Interviewer: The target is the Asp23/Gls24 family envelope stress response protein from a Chloroflexota bacterium.

Target sequence: MTDIRPQDTITIHPSVLLTTAERAATNVKGVSRMGNIPDVVVNLFRGHPQGNGVVLDLDKDKTVRIELYLVMMAGIDMVQTSKLVQQAVTRSIQDLVGMTVRAVNVHIEDVDYVSAEQPG

Starting minibinder: SSEEEIEEIRRELEENDEGYMRVLEEGSKLPLSKKELKKIVKKLRKYRKRWEKLMIRYAKALQ

Co-folded model of the target and the binder:
């Protein structure tokens, strides 16, 4: 006997959106890793999907605002890399789930110096 | 009034975003020393903290 799950095809699970945004952001050259979401932001967006440096503000009518907390690599162009992240996340979310992305705000929380520090 | 408070907060948010973008532009003028990068990161964190305070004020003003 096979279960019927008509509601699954209409509702998009927030964890899919969080993982999609995280993967899209970290695949951009110049992004080292996801950063931590500051405690103030966690509390401000209590009840909204969040995790691993991503906060989703889901509006009615399939629209979303995305806050990203990233750690960048040293020696990269911060403006260009931030723009590429915004584009990649927007494209991934819209292509995967058909939601409208109203904004992707990129917060650079730190810079990793690993590739530049060892030679001195 | 609440309406004047909300309008002021919106202006401050826009100014804060413009300031953040100017710091990103500083971080785009390569090469940067480690000391310069740390100063830039500190400025970016400062604008983000200011954004947080403005958003808390905004949420309160809408209540």
């Amino acid at each position: 006997m096979t279960d019927i799950r008509p509601q699954d095809t209409i509702t998009i699970h927030p964890s899919v959106l969080l993982t999609t945004a995280e993967r899209a952001a970290t695949n951009v050259k110049g992004v080292s890793r996801m950063g931590n979401i500051p405690d103030v932001v966690v509390n401000l967006f209590r009840g909204h999907p969040q995790g691993n440096g991503v906060v989703l503000d889901l509006d009615k009518d399939k629209t979303v605002r995305i806050e990203l907390y990233l750690v960048m690599m040293a020696g990269i162009d911060m403006v260009q890399t931030s723009k590429l992240v915004q584009q990649a996340v927007t494209r991934s979310i819209q292509d995967l789930v058909g939601m409208t992305v109203r904004a992707v705000n990129v917060h650079i929380e730190d810079v990793d110096y690993v590739s530049a520090e060892q030679p001195g | 009034s609440s309406e004047e408070e909300i309008e002021e907060i919106r202006r401050e948010l826009e100014e804060n975003d413009e300031g953040y973008m100017r710091v990103l532009e500083e971080g785009s003028k390569l090469p940067l020393s480690k000391k310069e990068l740390k100063k830039i990161v500190k400025k970016l964190r400062k604008y983000r903290k200011r954004w947080e305070k403005l958003m808390i004020r905004y949420a309160k003003a809408l209540q």

Designer: Every structure and effect described here comes from computational prediction, not measurement.

Interviewer: What does Ser28→Asn do in the binder's first helix?

Designer: Ser28 hydrogen-bonds to target Asp77 and the backbone of Met78 and Val79. The change is predicted to be very harmful. No reliable bound arrangement emerges, perhaps because asparagine is too long to reproduce those bonds.

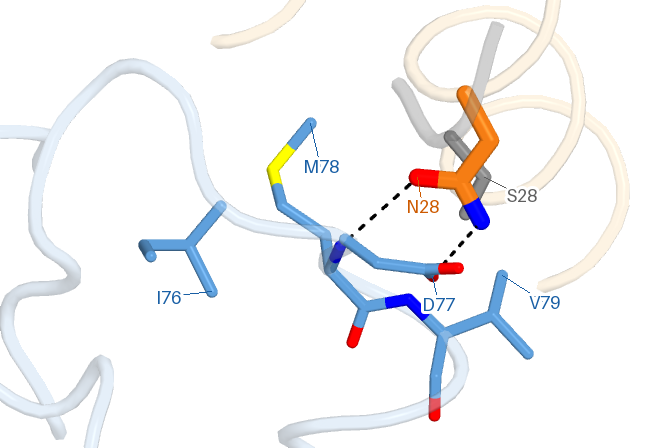
Ser28→Asn beside target Ile76, Asp77, Met78 and Val79, with the old side chain gray, the new one orange and target residues blue. In every panel, a dashed line is a polar contact in that particular model; the discussion ignores those that don't recur across predictions.

Interviewer: And Tyr20→Phe/Glu25→Asp/Leu30→Lys?

Designer: In the first helix, Tyr20 hydrogen-bonds to the target backbone at Val106 and Ile108, and Glu25 grazes target Val79. Leu30, in the loop, rests on target Gly75 and Ile76. This mutant is expected to be a much weaker binder than the start. Its placement is uncertain. Losing the tyrosine hydroxyl may matter, but that change is not isolated.

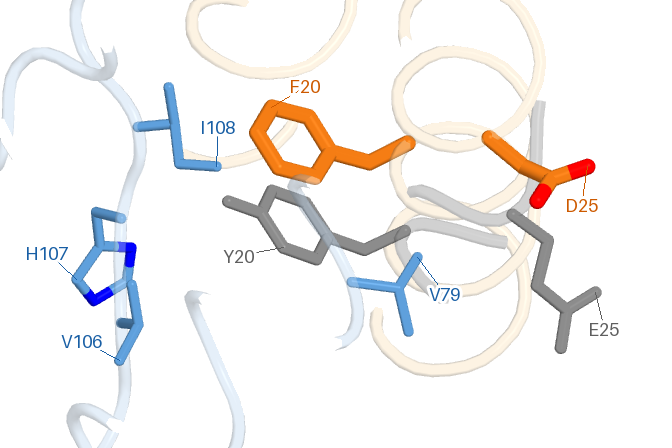
Tyr20→Phe/Glu25→Asp with target Val79, Val106, His107 and Ile108.

Interviewer: What about Ile56→Val in the second helix?

Designer: Ile56 touches target Val40. The change is predicted to boost binding, making this the running best. Valine meets target Leu44 instead, while binder Leu24 gains target Ile108 and binder Arg48 leaves target Pro38. The smaller side chain may let the helices settle differently.

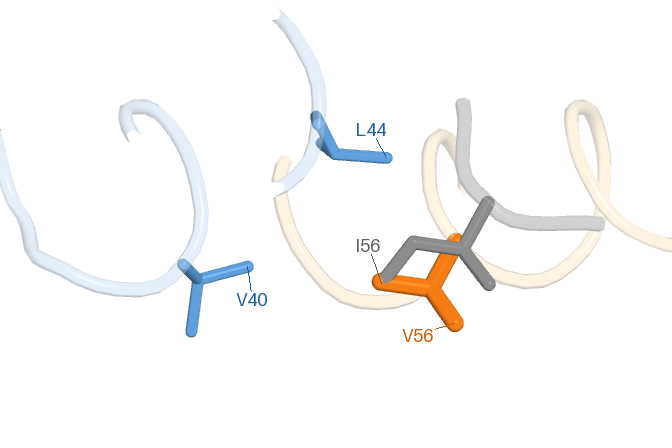
Ile56→Val with target Val40 and Leu44.

Interviewer: How does Leu24→Gln/Leu30→Phe/Leu44→His fare?

Designer: Binder Leu24 and Leu44, one on each helix, share target Ile108. Leu24 also touches target Met78, and Leu30 covers target Gly75 and Ile76. The combination is predicted to diminish binding sharply. No dependable complex results, plausibly because polar side chains suit this greasy patch poorly.

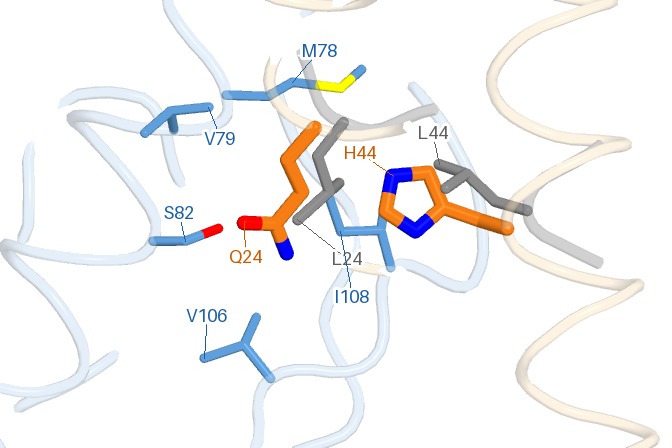
Leu24→Gln/Leu44→His with target Met78, Val79, Val106 and Ile108.

Interviewer: What happens with Lys34→Arg/Tyr58→Leu/Leu62→Lys?

Designer: All lie in the second helix, and only Lys34 has a consistent partner, target Tyr113. This mutant is expected to be a much stronger binder and becomes the running best. Arg34 stays against that ring, the other two still lack lasting contacts, and binder Arg45 loses its bonds to target Glu109 and Asp110. Arginine's flat end may suit the ring, but the contacts neither explain the gain nor single out one change.

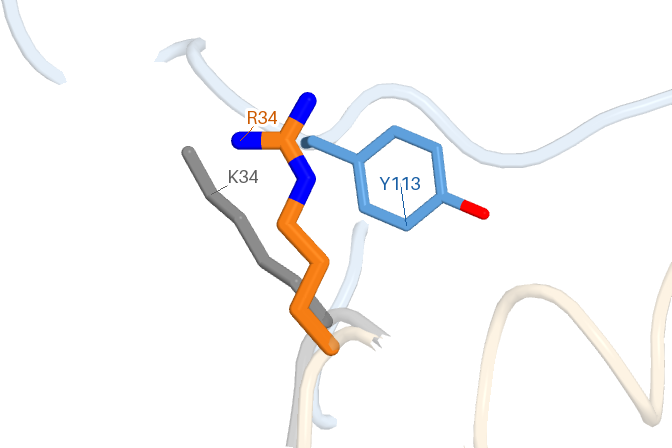
Lys34→Arg with target Tyr113.

Interviewer: And Leu24→Phe/Ser28→Val/Leu44→Thr?

Designer: Between them, the leucines cover target Met78 and Ile108, while Ser28 bonds to the target's Asp77–Val79 stretch. Together the changes are predicted to be very harmful. The binder finds no convincing position. Valine cannot replace serine's hydroxyl, and the other changes may upset the hydrophobic fit.

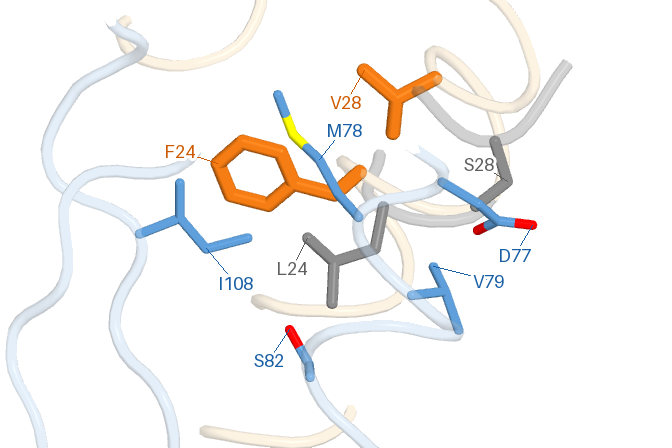
Leu24→Phe/Ser28→Val with target Asp77, Met78, Val79 and Ile108.

Interviewer: What of Leu24→Met/Leu30→Tyr/Met55→Val?

Designer: Leu24 touches target Met78 and Ile108, Leu30 meets target Gly75 and Ile76, and Met55, in the second helix, meets target Leu44. The set is predicted to diminish binding greatly. Met24 and Val55 keep those partners, but Tyr30 holds none. Binder Tyr20 also loses target Val106, and binder Arg48 loses target His107 and Ile108, suggesting a shifted fit.

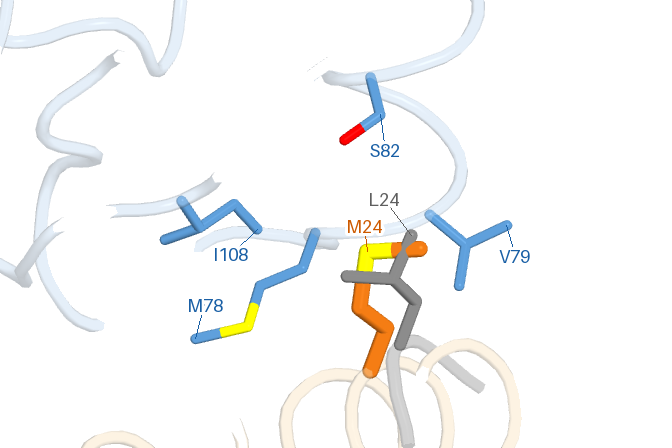
Leu24→Met with target Met78, Val79, Ser82 and Ile108.

Interviewer: How about Glu25→Ser/Leu37→Phe/Arg45→Leu?

Designer: Glu25 leans on target Val79. In the second helix, Leu37 nestles among target Ala74, Val111 and Tyr113, and Arg45 brushes target Glu109. This is expected to be a far weaker binder. Its position is unresolved, so crowding by the phenylalanine ring is only a guess.

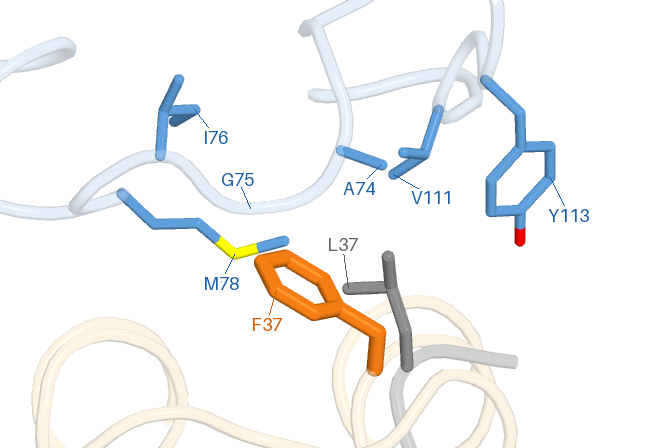
Leu37→Phe with target Ala74, Val111 and Tyr113.

Interviewer: What does Tyr20→Lys/Met21→Gln/Glu52→Arg do?

Designer: Tyr20 bonds to target Val106 and Ile108, and its neighbour Met21 skims target Val79. Glu52, in the second helix, lies against target Pro38, Val40 and Val41. The changes are predicted to be strongly harmful. Lys20 keeps only the bond to target Val106, Gln21 has no regular partner, and Arg52 retains only target Val40. Binder Arg48 also loses its bond to target Ile108, so several losses may add up.

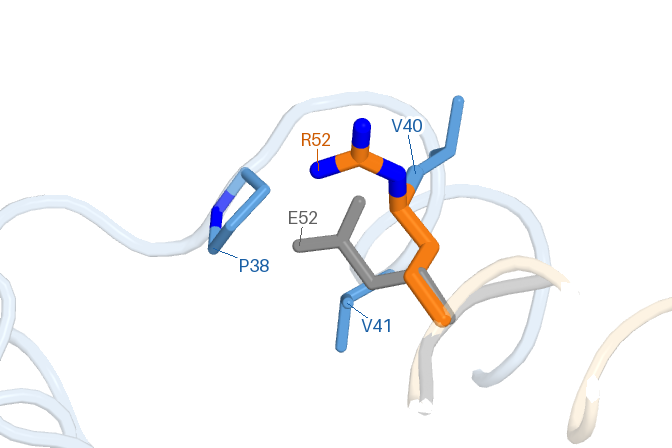
Glu52→Arg with target Pro38, Val40 and Val41.

Interviewer: And Leu30→Phe/Ile40→Val/Met55→Phe?

Designer: Leu30 sits on target Gly75 and Ile76, Ile40 in the second helix on target Met78, and Met55 on target Leu44. This mutant is expected to be a much weaker binder. Those contacts persist, with Phe30 adding target Asp77 and Phe55 adding target Phe45. However, binder Tyr20 loses target Val106, and binder Arg48 loses target His107 and Ile108. The larger rings may lever the binder away from that strand.

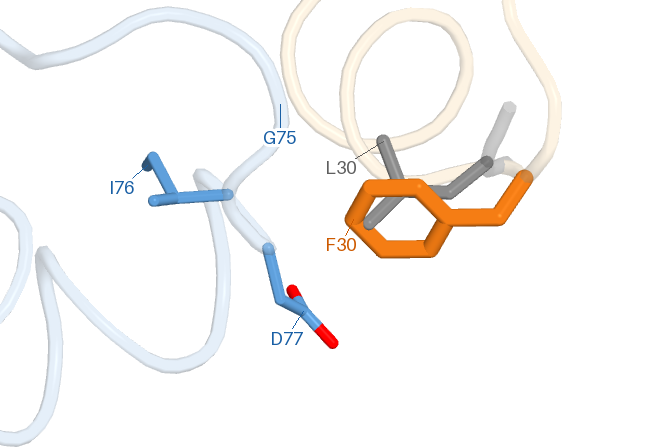
Leu30→Phe with target Gly75, Ile76 and Asp77.

Interviewer: What about Glu18→Ala/Ile40→Val?

Designer: Glu18, in the first helix, has no lasting target contact, while Ile40 touches target Met78. The pair is predicted to be helpful and joins the running best. Binder Val40 keeps that contact, and Ala18 gains none. Alanine may favor the helix, but the contacts offer no explanation and neither change can take sole credit.

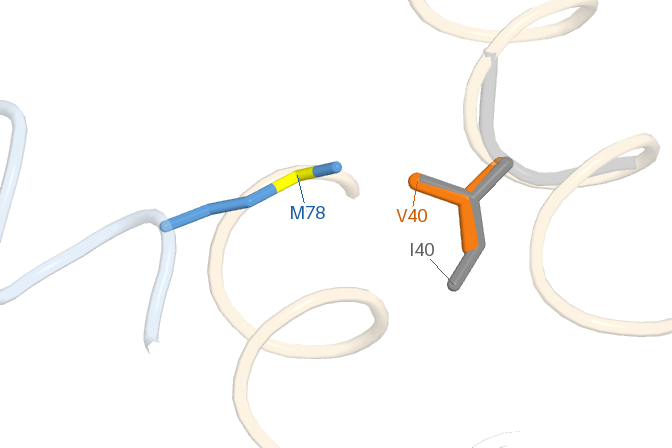
Ile40→Val with target Met78.

Interviewer: How does Arg34→Tyr fare?

Designer: Arg34 lies against target Tyr113. The change is predicted to diminish binding greatly. Tyrosine still touches that ring, and binder Arg45 regains its bonds to target Glu109 and Asp110, but binder Arg48 loses its bond to target Ile108. Position 34 may prefer a flexible, positively charged side chain.

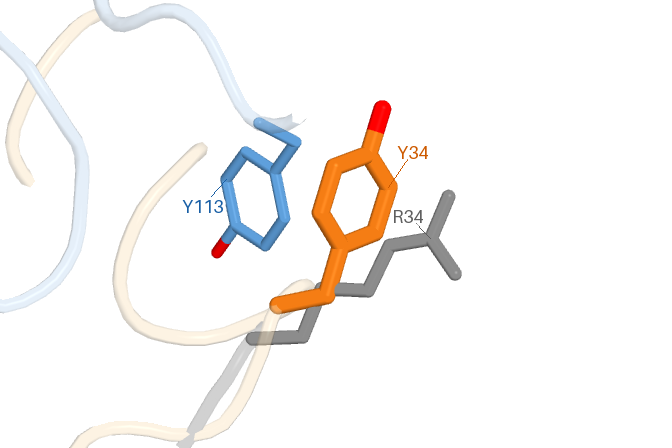
Arg34→Tyr with target Tyr113.

Interviewer: And Ser28→Lys?

Designer: Serine bonds to target Asp77 and the backbone of Met78 and Val79, where a target helix begins. Lysine is predicted to be very harmful. It touches Asp77 without those hydrogen bonds, and binder Val40 loses target Met78. An opposite charge apparently cannot replace a small hydroxyl capping the helix.

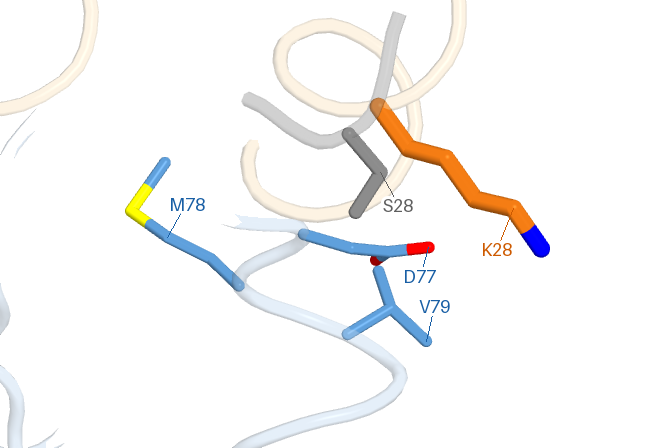
Ser28→Lys with target Asp77, Met78 and Val79.

Interviewer: What happens with Ala59→Leu?

Designer: Ala59, late in the second helix, only just reaches target Leu44. The mutant is expected to be a much weaker binder. Leucine makes fuller contact there, and salt bridges form to target Glu109 and Asp110, yet binder Arg48 loses target His107 and Ile108. Extra bulk at this end may tilt the helix.

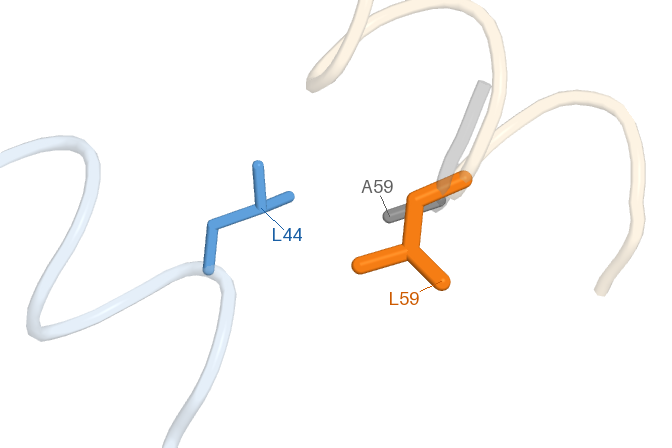
Ala59→Leu with target Leu44.

Interviewer: What of Glu25→Asp/Ser28→Gly?

Designer: Glu25 brushes target Val79, and Ser28 bonds to the target's Asp77–Val79 stretch. The pair is predicted to diminish binding sharply. Asp25 remains marginal, Gly28 merely grazes target Asp77 and Met78, and binder Leu30 and Val40 lose target Ile76 and Met78, respectively. The missing hydroxyl is the likelier cause, though it is not isolated here.

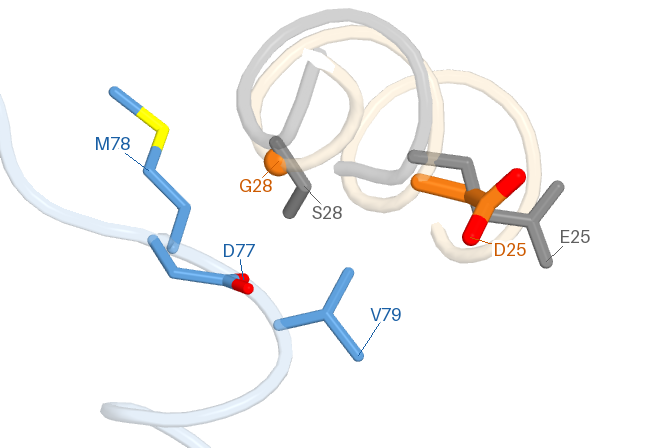
Glu25→Asp/Ser28→Gly with target Asp77, Met78 and Val79.

Interviewer: How about Arg48→Pro?

Designer: Arg48, midway along the second helix, rests on target His107 and hydrogen-bonds to the backbone of Ile108 and Glu109. The change is predicted to be severely harmful. No trustworthy arrangement emerges, probably because proline both removes those bonds and disrupts the helix.

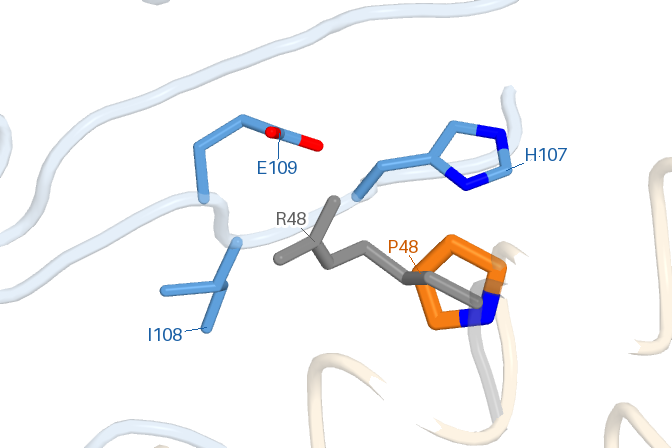
Arg48→Pro with target His107, Ile108 and Glu109.

Interviewer: And Tyr20→Glu/Gly27→Ile?

Designer: Tyr20 bonds to target Val106 and Ile108, while Gly27, also in the first helix, lightly touches target Ile76 and Met78. This is expected to be a far weaker binder. Glu20 holds no partner, Ile27 only skims target Met78, and binder Leu30 and Val40 lose their contacts. Glutamate lacks tyrosine's reach and hydrogen-bond donor, and isoleucine may add crowding.

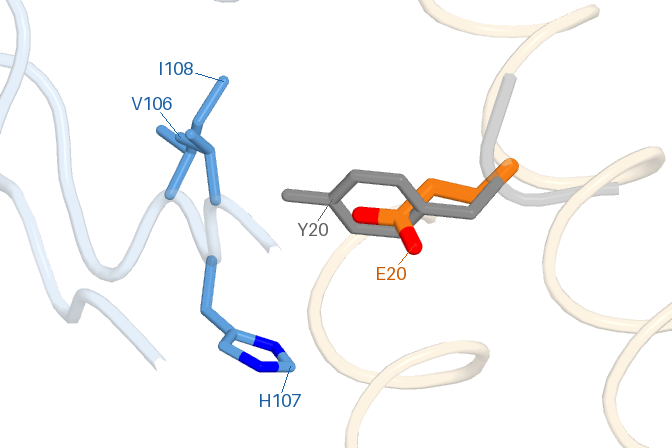
Tyr20→Glu with target Val106, His107 and Ile108.

Interviewer: What does Leu37→Arg/Arg48→Ser/Glu52→Met do?

Designer: Leu37 contacts target Ala74, Val111 and Tyr113, Arg48 engages target His107 through Glu109, and Glu52 meets target Pro38 and Val41. The combination is predicted to be very harmful. Met52 adds target Val40, but Arg37 keeps only target Tyr113, and Ser48 scarcely reaches target His107. Losing both hydrophobic contact and backbone bonds probably outweighs that addition.

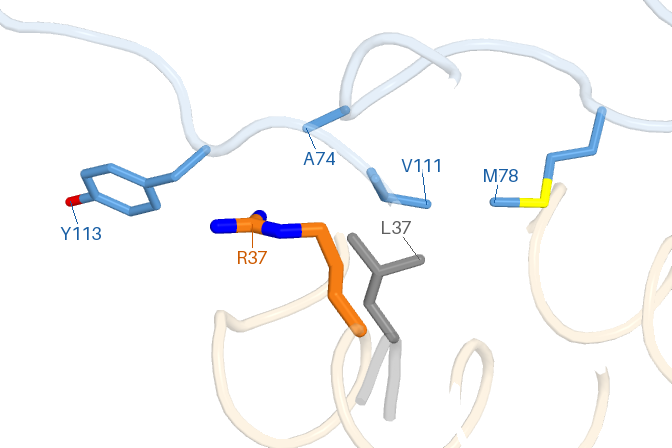
Leu37→Arg with target Ala74, Met78, Val111 and Tyr113.

Interviewer: Which design is best overall?

Designer: The one carrying Glu18→Ala/Lys34→Arg/Ile40→Val/Ile56→Val/Tyr58→Leu/Leu62→Lys. It is expected to be a much stronger binder than the start, and its interface is modelled with confidence.

Its sequence: SSEEEIEEIRRELEENDAGYMRVLEEGSKLPLSRKELKKVVKKLRKYRKRWEKLMVRLAKAKQ

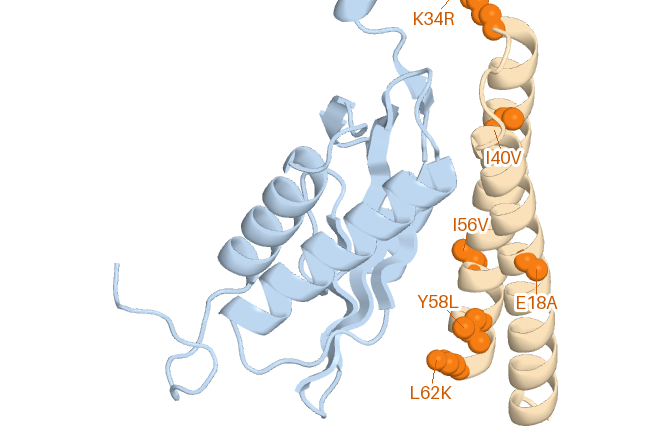
The final complex, with the target pale blue, the binder pale orange and side chains that differ from the start as orange spheres.

Interviewer: What does this target want from a binder?

Designer: The predictions favor side chains that hydrogen-bond to its backbone: a small serine at binder position 28 for target Met78 and Val79, tyrosine at 20 for target Val106 and Ile108, and a long arginine at 48 for target Ile108 and Glu109. Serine has the clearest support, from single changes.

Around these, they favor leucines at binder positions 24 and 44 over the target's Met78 and Ile108 patch, at 30 on target Gly75 and Ile76, and at 37 beside target Ala74, Val111 and Tyr113, although that evidence comes from combined changes. Arginine suits binder position 34, next to target Tyr113, while valine at 56 and alanine at 59 suit the region near target Leu44.

They disfavor proline at 48, tyrosine at 34, and combinations that put polar or aromatic residues in place of those leucines. Extra bulk or salt bridges bring no predicted benefit when backbone hydrogen bonds are lost in exchange.